# Substitutions in a nanobody against bacterial DinB

The starting design was a nanobody that sat across helices and neighboring loops of its target, the bacterial damage-inducible protein DinB.

Starting nanobody: EVQLVESGGGLVQAGGSLRLSCVASGIKVAYFTFAWYRQPPGNERDWVATIDIDRTLYADSVKGRFTVSRDNAKNTLYLQMNSLEPEDTATYYCWDNLLEIWGQGTLVTVSS

Target: MGWCMTTTMSDRFRVWYDYERDCNAKTMTMLESVPRQRRAEPDYPRACAKFAHMVAARWMWLHRLGGIDDRPETRDWVPGDGTVDEIRPHVQRVEAAWSEYLSGVSDDQLARSLEWVGPDGTRRRWAIEELLVQVFGHAWYHRGQIATLVADLGGQAIDTDYIFWSRPEVVG

Folding the sequences together gives this model.
């Protein structure tokens, strides 16, 4: 008996976040697949910085959502131009914080709005549901950029498509 | 504690150039979105420019004349202002998008 109740939107984001954690592990693996002799090329630190940006963006949005109690002390959130080894503990911490936030989120909270100022200086308002789509979808955007840079540097891009993680049932 | 401290304002003649600095502490400029705003005398605060990891954005009034940049090692943002006009006279503020924290501002006066 697989489905006995309607899946809530909050449950959908909890499942989506399991996928996001799997994608973070794959992203670190593909960055580490770049040959050592190519890591001095500018595109390698650029790819690492895009991953660090994803971690920083996750902290930024979690703070805006009220999912962490203290104001971010960003000096220790994400290493500067560090390696994957320097970024990895930051990934572990942000993933734990997001899992805790998502464990307590309800559909009523998702329907509420949050206001912030966008990158063009305009004040914006969205339902929190839309913000979570942006937060997780933003990672797809940057993972695509990272995969391309890794491949161009002679590394092995790893497929992070949702369908390969979700493993839909084989029928027939 | 997050702080933003602007400097580099002053008096400059029309057609001149000036570079403003914003030194950040408690937040890394490399990973977050920051903006410059300005408040002309007797007017509201206007957005000038934004810097993000992948892009920079500019208000139409400053495109081609102003450039925003950063030095991650010094944790500092810059606003390079070229071809200054008297209409650019304002107090310029650095702003952090994450916490919505403002600096204290630096006055730029452009004389004709």
């Amino acid at each position: 008996m697989g489905w006995c109740m309607t899946t809530t939107m909050s449950d959908r984001f909890r499942v989506w976040y399991d996928y996001e954690r799997d994608c973070n592990a794959k992203t670190m693996t593909m960055l580490e697949s770049v040959p050592r002799q190519r890591r001095a090329e500018p595109d390698y630190p650029r790819a690492c910085a895009k991953f660090a940006h994803m971690v920083a963006a996750r902290w930024m949005w979690l703070h805006r959502l009220g999912g962490i109690d203290d104001r971010p002390e960003t000096r220790d959130w994400v290493p500067g131009d560090g390696t994957v080894d320097e970024i990895r503990p930051h990934v572990q911490r942000v993933e734990a914080a997001w899992s805790e936030y998502l464990s307590g989120v309800s559909d009523d909270q998702l329907a509420r709005s949050l206001e912030w100022v966008g990158p063009d200086g305009t004040r914006r308002r969205w339902a929190i549901e839309e913000l979570l789509v942006q937060v997780f979808g933003h990672a797809w955007y940057h993972r695509g950029q990272i995969a391309t840079l890794v491949a161009d540097l002679g590394g092995q891009a790893i497929d992070t498509d949702y369908i390969f993680w979700s493993r839909p049932e084989v029928v027939g | 504690e997050v702080q933003l401290v602007e400097s580099g304002g002053g008096l400059v003649q029309a057609g001149g150039s000036l570079r403003l600095s914003c030194v950040a502490s408690g937040i890394k400029v490399a990973y977050f979105t920051f903006a410059w705003y300005r408040q002309p005398p007797g007017n509201e605060r206007d957005w000038v420019a934004t810097i993000d990891i992948d892009r920079t954005l500019y208000a139409d009034s400053v495109k081609g004349r102003f450039t925003v940049s950063r030095d991650n090692a010094k944790n500092t943002l810059y606003l390079q202002m070229n071809s200054l006009e008297p209409e650019d006279t304002a107090t310029y503020y650095c702003w952090d998008n994450l916490l919505e924290i403002w600096g204290q501002g630096t006055l730029v006066t452009v004389s004709s």

Residues are numbered sequentially along each chain, not by an antibody scheme. All complexes were modeled, and all binding outcomes were predicted from them rather than measured.

In the binder's CDR1, Tyr31 met target Gly80 and Phe32 met target Ala56. In CDR2, Ile53 rested on target His53 and Asp54 paired with target Lys50. CDR3 reached target Met60, Arg64, Pro72 and Trp77, while binder Trp47, Thr50 and Leu57 covered the target's Pro119–Gly121 stretch. This design was the first template, meaning the best design so far.

## 1. p.Tyr31Ile

Binder Tyr31 lay against target Gly80 and hydrogen-bonded to its backbone. The variant was predicted to associate more readily than the template and replaced it. Ile31 nestled against target Ala49, Ala52 and His53, with a backbone hydrogen bond to the histidine, and binder Asp54 gained a hydrogen bond to target Tyr141. A compact hydrophobe probably suited this alanine-rich helix face.

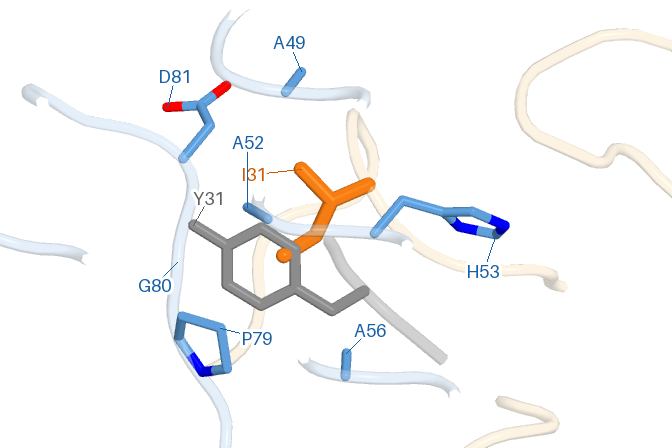
Substitution p.Tyr31Ile (old side chain gray, new orange) with target Ala49, Ala52, His53 and Gly80 (blue). Each close-up shows one of several predicted models, with close polar atoms joined by dashes; the text counts only contacts that most of the models share.

## 2. p.Thr33Asp and p.Arg55Ser

Binder Thr33 grazed target Pro119, and Arg55 had no lasting contact. By the model's reckoning, this variant was a stronger binder, and both substitutions entered the template. Asp33 only brushed target His53, and Ser55 stayed free. Binder Leu99 and Ile101 picked up target Pro72 and Glu73, and binder Asn97 now bonded to target Arg64 through its backbone. The benefit may have been indirect, and neither substitution could be credited alone.

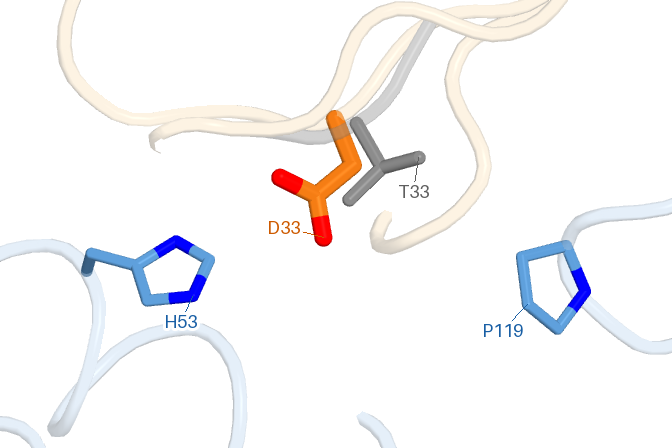
Substitution p.Thr33Asp with target His53 and Pro119.

## 3. p.Ile27Trp and p.Asp54His

Binder Ile27 touched target Val78, while Asp54 formed a salt bridge with target Lys50 and hydrogen bonds with Tyr141 and Gln145. The pair was predicted to be strongly unfavorable for binding and was dropped. Trp27 only skimmed target Val78, and His54 lost all those polar bonds. Removing the carboxylate was a likely cost, though the tryptophan may have contributed.

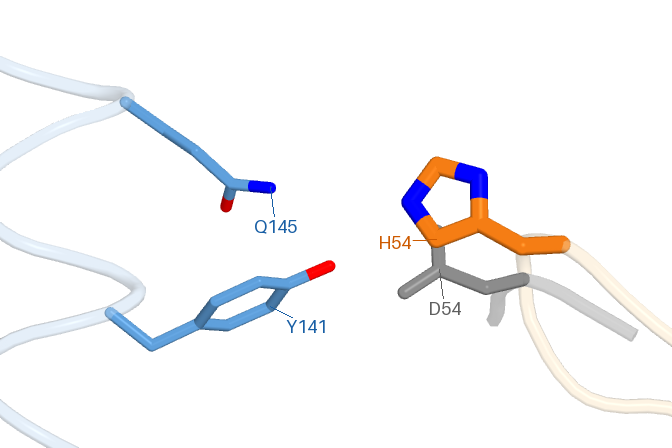
Substitution p.Asp54His with target Tyr141 and Gln145, the old binder overlaid on the new pose.

## 4. p.Asp33Tyr

Binder Asp33 had only marginal contact with target His53. The variant was expected to associate less readily than the template, which stayed. Tyr33 grazed target Pro119. Binder Phe32 gained helix contacts, but CDR3 lost its backbone bond to target Arg64 and its packing against Pro72 and Glu73. The bulky ring may have shifted the neighboring loops.

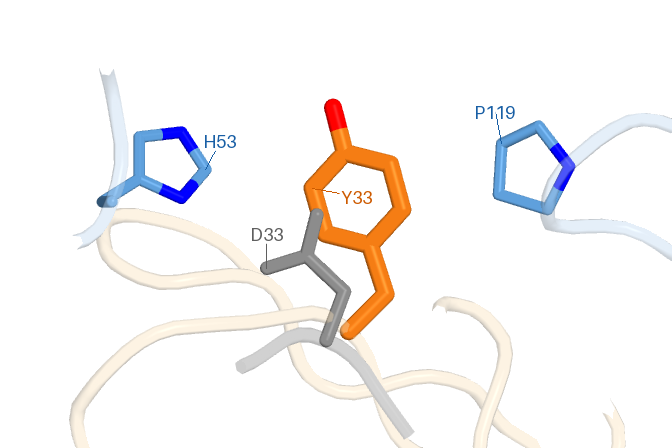
Substitution p.Asp33Tyr with target His53 and Pro119.

## 5. p.Glu100Asn and p.Ile101Val

Binder Glu100 formed a salt bridge with target Arg64, and Ile101 leaned on target Glu73. The model made this variant a weaker binder than the template, and it was set aside. Asn100 had no stable partner, and Val101 just reached target Arg71. A new hydrogen bond from binder Asn97 to target Arg64 apparently could not offset the lost charge pair and packing.

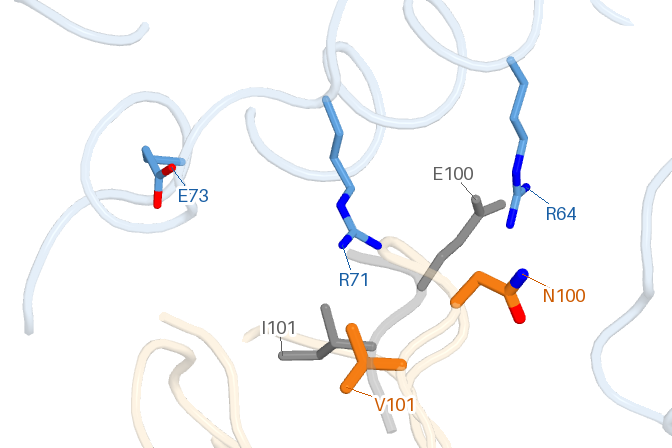
Substitutions p.Glu100Asn and p.Ile101Val with target Arg64, Arg71 and Glu73.

## 6. p.Asp54Leu and p.Asn97Gln

Binder Asp54 engaged target Lys50, Tyr141 and Gln145, and Asn97 made a backbone hydrogen bond to target Arg64. Together, the substitutions were computed to be unfavorable for binding, so the template stood. Gln97 kept the backbone bond, whereas Leu54 lay against target Tyr141 and Gln145 without polar bonds. Losing the aspartate seemed the likelier cause, though it was not isolated here.

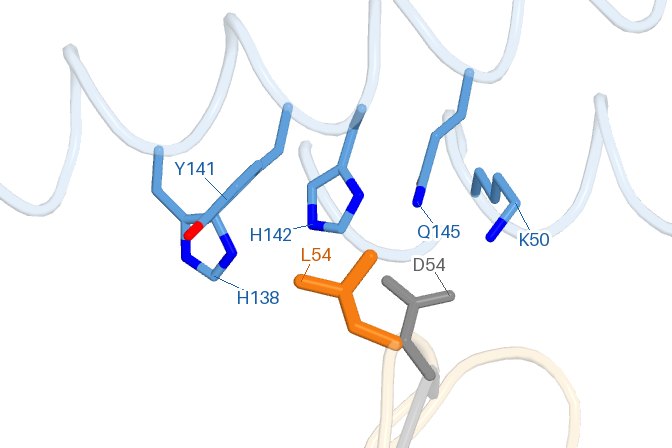
Substitution p.Asp54Leu with target Lys50, Tyr141 and Gln145.

## 7. p.Asp54Lys

This time binder Asp54, the partner of target Lys50, Tyr141 and Gln145, changed alone. The variant was predicted to associate far less readily than the template and was discarded. Lys54 touched target Tyr141 and His142, but the salt bridge and hydrogen bonds vanished. A positive charge near target Lys50 probably compounded that loss.

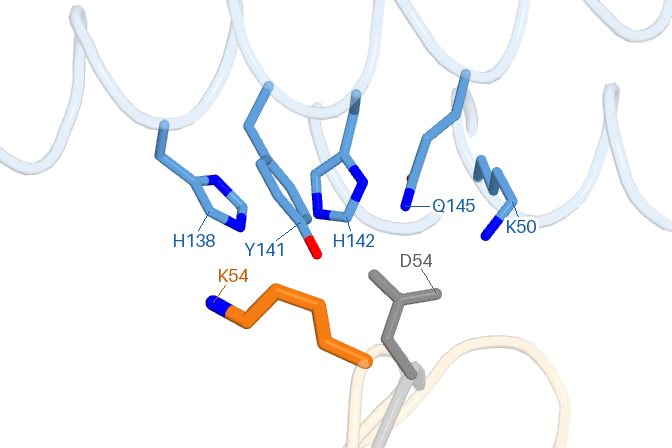
Substitution p.Asp54Lys with target Lys50, Tyr141, His142 and Gln145.

## 8. p.Asp33Asn and p.Thr50Trp

Binder Asp33 brushed target His53, while binder Thr50 sat against target Pro119 and hydrogen-bonded to its backbone. As modeled, the variant was a weaker binder, leaving the template unchanged. Asn33 kept the faint contact, and Trp50 met the proline without the hydrogen bond. Losing the threonine hydroxyl plausibly mattered, as might losing the aspartate's charge.

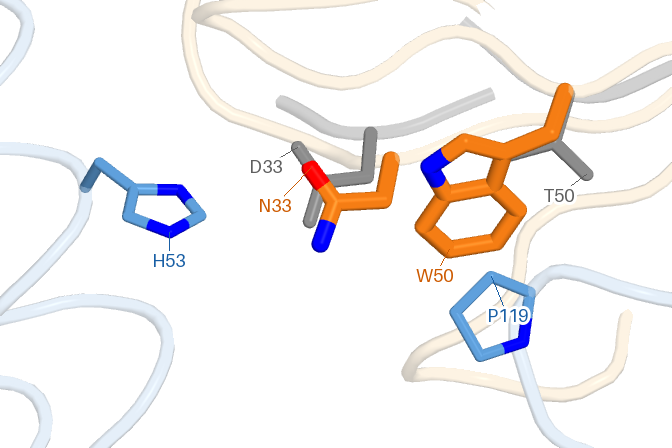
Substitutions p.Thr50Trp and p.Asp33Asn with target His53 and Pro119.

## 9. p.Lys28Gln

Binder Lys28 rested against target Asp81. The substitution was predicted to be unfavorable for binding and was not kept. Gln28 contacted target Arg75 and Val78 and hydrogen-bonded to the backbones of Trp77 and Val78. Elsewhere, binder Trp47 lost a hydrogen bond to target Pro119, and binder Ile101 left target Glu73. Those losses, or removing a positive charge beside Asp81, may have outweighed the gains.

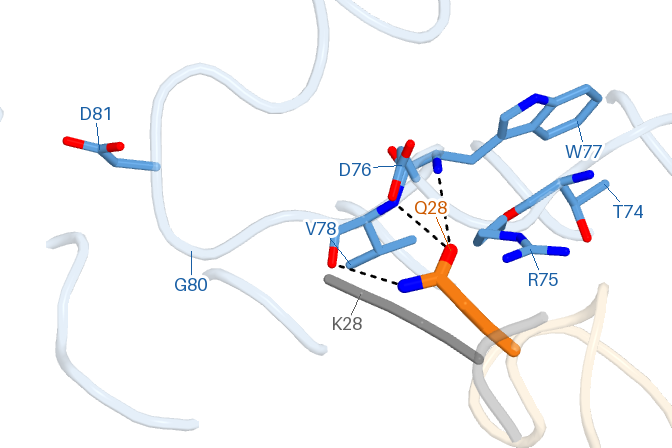
Substitution p.Lys28Gln with target Arg75, Trp77, Val78 and Asp81.

## 10. p.Asp52Thr and p.Leu98Met

Binder Asp52 had no persistent contact, and Leu98 covered target Ala56, Ala57 and Met60. The variant was expected to associate more readily than the template, and both substitutions were carried forward. Thr52 remained unengaged, while Met98 kept the leucine's partners and added target His53. Binder Asp54 also settled against target Tyr141. Methionine's flexible reach may have helped, although its effect was not separated from the threonine's.

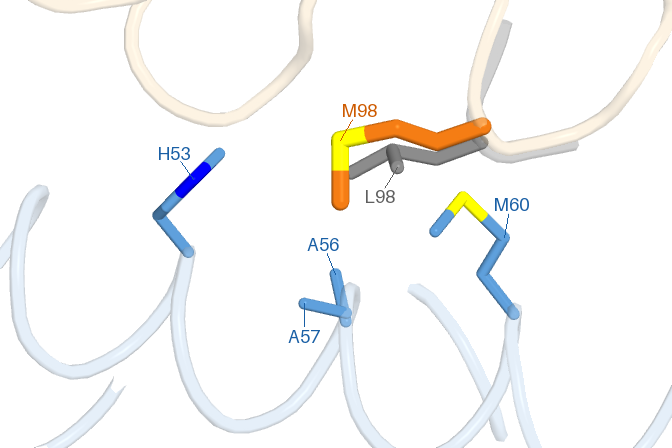
Substitution p.Leu98Met with target His53, Ala56, Ala57 and Met60.

## 11. p.Ile53Val and p.Asp54Glu

Binder Ile53 contacted target Lys50, His53 and His142, and Asp54 bonded to target Lys50, Tyr141 and Gln145. By the model's estimate, this variant was a weaker binder, and the template was retained. Val53 reached only target His53. Glu54 preserved the salt bridge and the bond to Gln145, but not the bond to Tyr141. Side-chain length therefore seemed to matter at one or both positions.

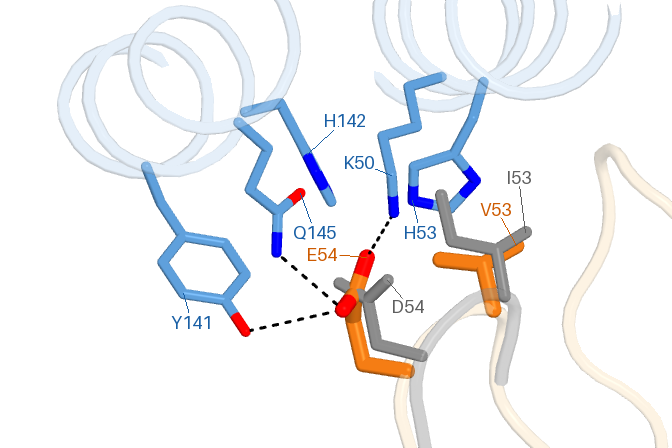
Substitutions p.Asp54Glu and p.Ile53Val with target Lys50, His53, Tyr141, His142 and Gln145.

## 12. p.Leu99Phe

In this template, binder Leu99 lay against target Trp77. The substitution was computed to be unfavorable for binding and was dropped. Phe99 moved to target Arg71 and Pro72, making a backbone hydrogen bond to the arginine, and binder Met98 lost target His53. The larger ring probably drew CDR3 away from a better fit.

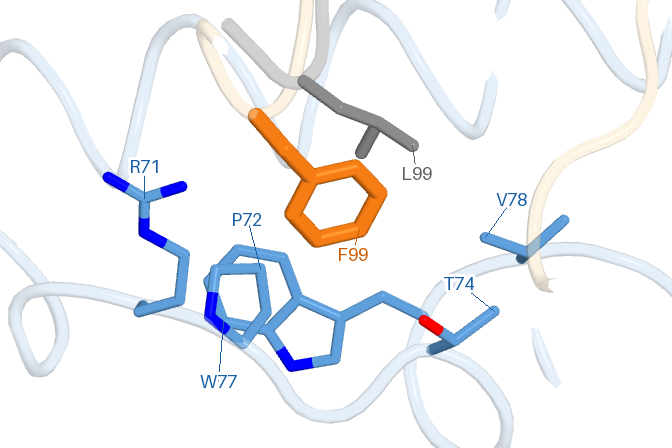
Substitution p.Leu99Phe with target Arg71, Pro72 and Trp77.

## 13. p.Ile31Leu and p.Ile53His

Binder Ile31 touched target Ala49, Ala52 and His53, and binder Ile53 touched target Lys50, His53 and His142. The variant was predicted to associate much less readily than the template, which remained. Leu31 kept its backbone bond to target His53 but stopped packing there. The binder's new histidine missed target His142, and binder Asp54 lost its bond to target Gln145. Either substitution could have loosened the fit around this helix.

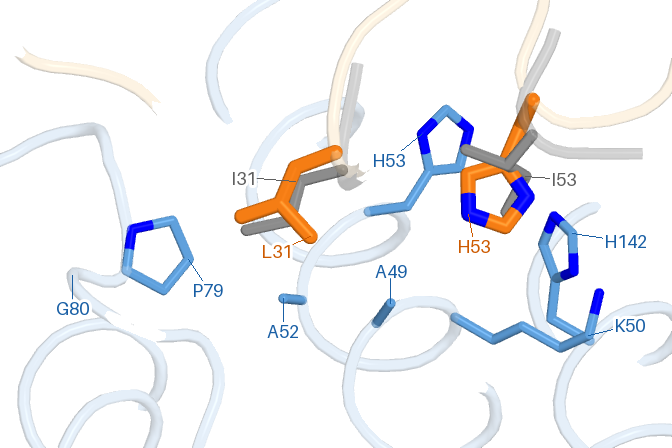
Substitutions p.Ile31Leu and p.Ile53His with target Ala49, Lys50, Ala52, His53 and His142.

## 14. p.Ile53Tyr

Binder Ile53, seated against target Lys50, His53 and His142, was replaced alone. The model judged the variant a weaker binder, so the template held. Tyr53 hydrogen-bonded to the backbone of target Lys50 but lost His142. Binder Ile31 also lost target Ala49, and binder Asp54 its bond to target Gln145, suggesting that the ring disturbed its neighbors.

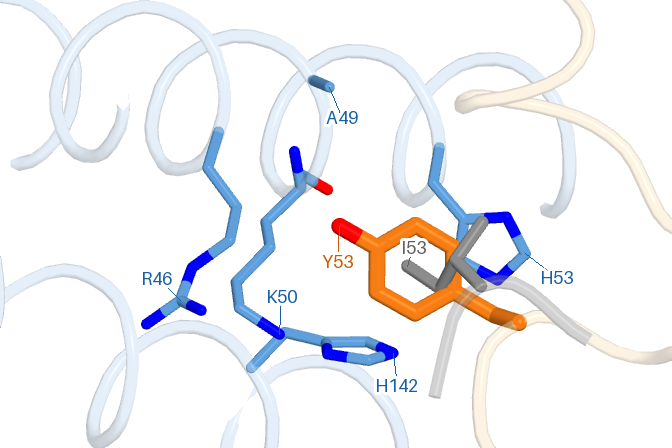
Substitution p.Ile53Tyr with target Ala49, Lys50, His53 and His142.

## 15. p.Ile31Gln and p.Met98His

Binder Ile31 and Met98 together covered the target helix from Ala49 to Met60, both touching His53. The pair was predicted to be unfavorable for binding and was not adopted. Gln31 gained a hydrogen bond to the backbone of target Gly80, but neither new residue packed against target His53, and His98 also lost target Ala56. Polar side chains likely suited this largely nonpolar surface less well.

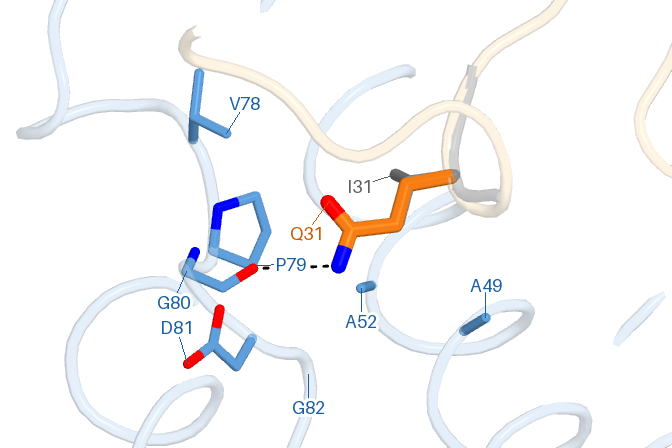
Substitution p.Ile31Gln with target Ala49, Ala52 and Gly80.

## The final design and what DinB wants

Variant 10 was the best overall, with far better predicted binding than the start and a confidently modeled interface. It carried p.Tyr31Ile, p.Thr33Asp, p.Asp52Thr, p.Arg55Ser and p.Leu98Met.

Final nanobody: EVQLVESGGGLVQAGGSLRLSCVASGIKVAIFDFAWYRQPPGNERDWVATITIDSTLYADSVKGRFTVSRDNAKNTLYLQMNSLEPEDTATYYCWDNMLEIWGQGTLVTVSS

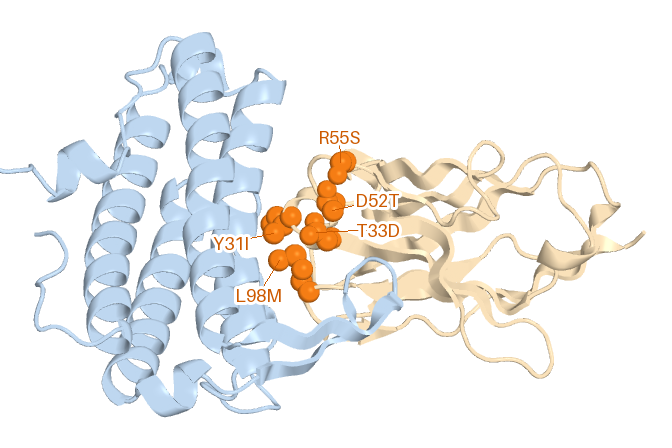
The final complex, with the target pale blue, the binder pale orange and side chains that differ from the start as orange spheres.

The predictions favored aliphatic side chains along the target's Ala49–Met60 helix face: isoleucine at binder positions 31 and 53, and methionine at 98. They also favored acids opposite the target's basic residues, most clearly Asp54 against target Lys50, Tyr141 and Gln145, and more tentatively Glu100 against target Arg64. Around this core, the preferred design kept binder Lys28 by target Asp81, Thr50 on target Pro119 and Leu99 on target Trp77. Binder Asp33, Thr52 and Ser55 arrived in paired substitutions and had little or no contact to explain a benefit.

The predictions argued against a positive charge at binder position 54 and against aromatic rings at 31, 33, 53 and 99. They also disfavored variants that gained hydrogen bonds at the expense of established packing.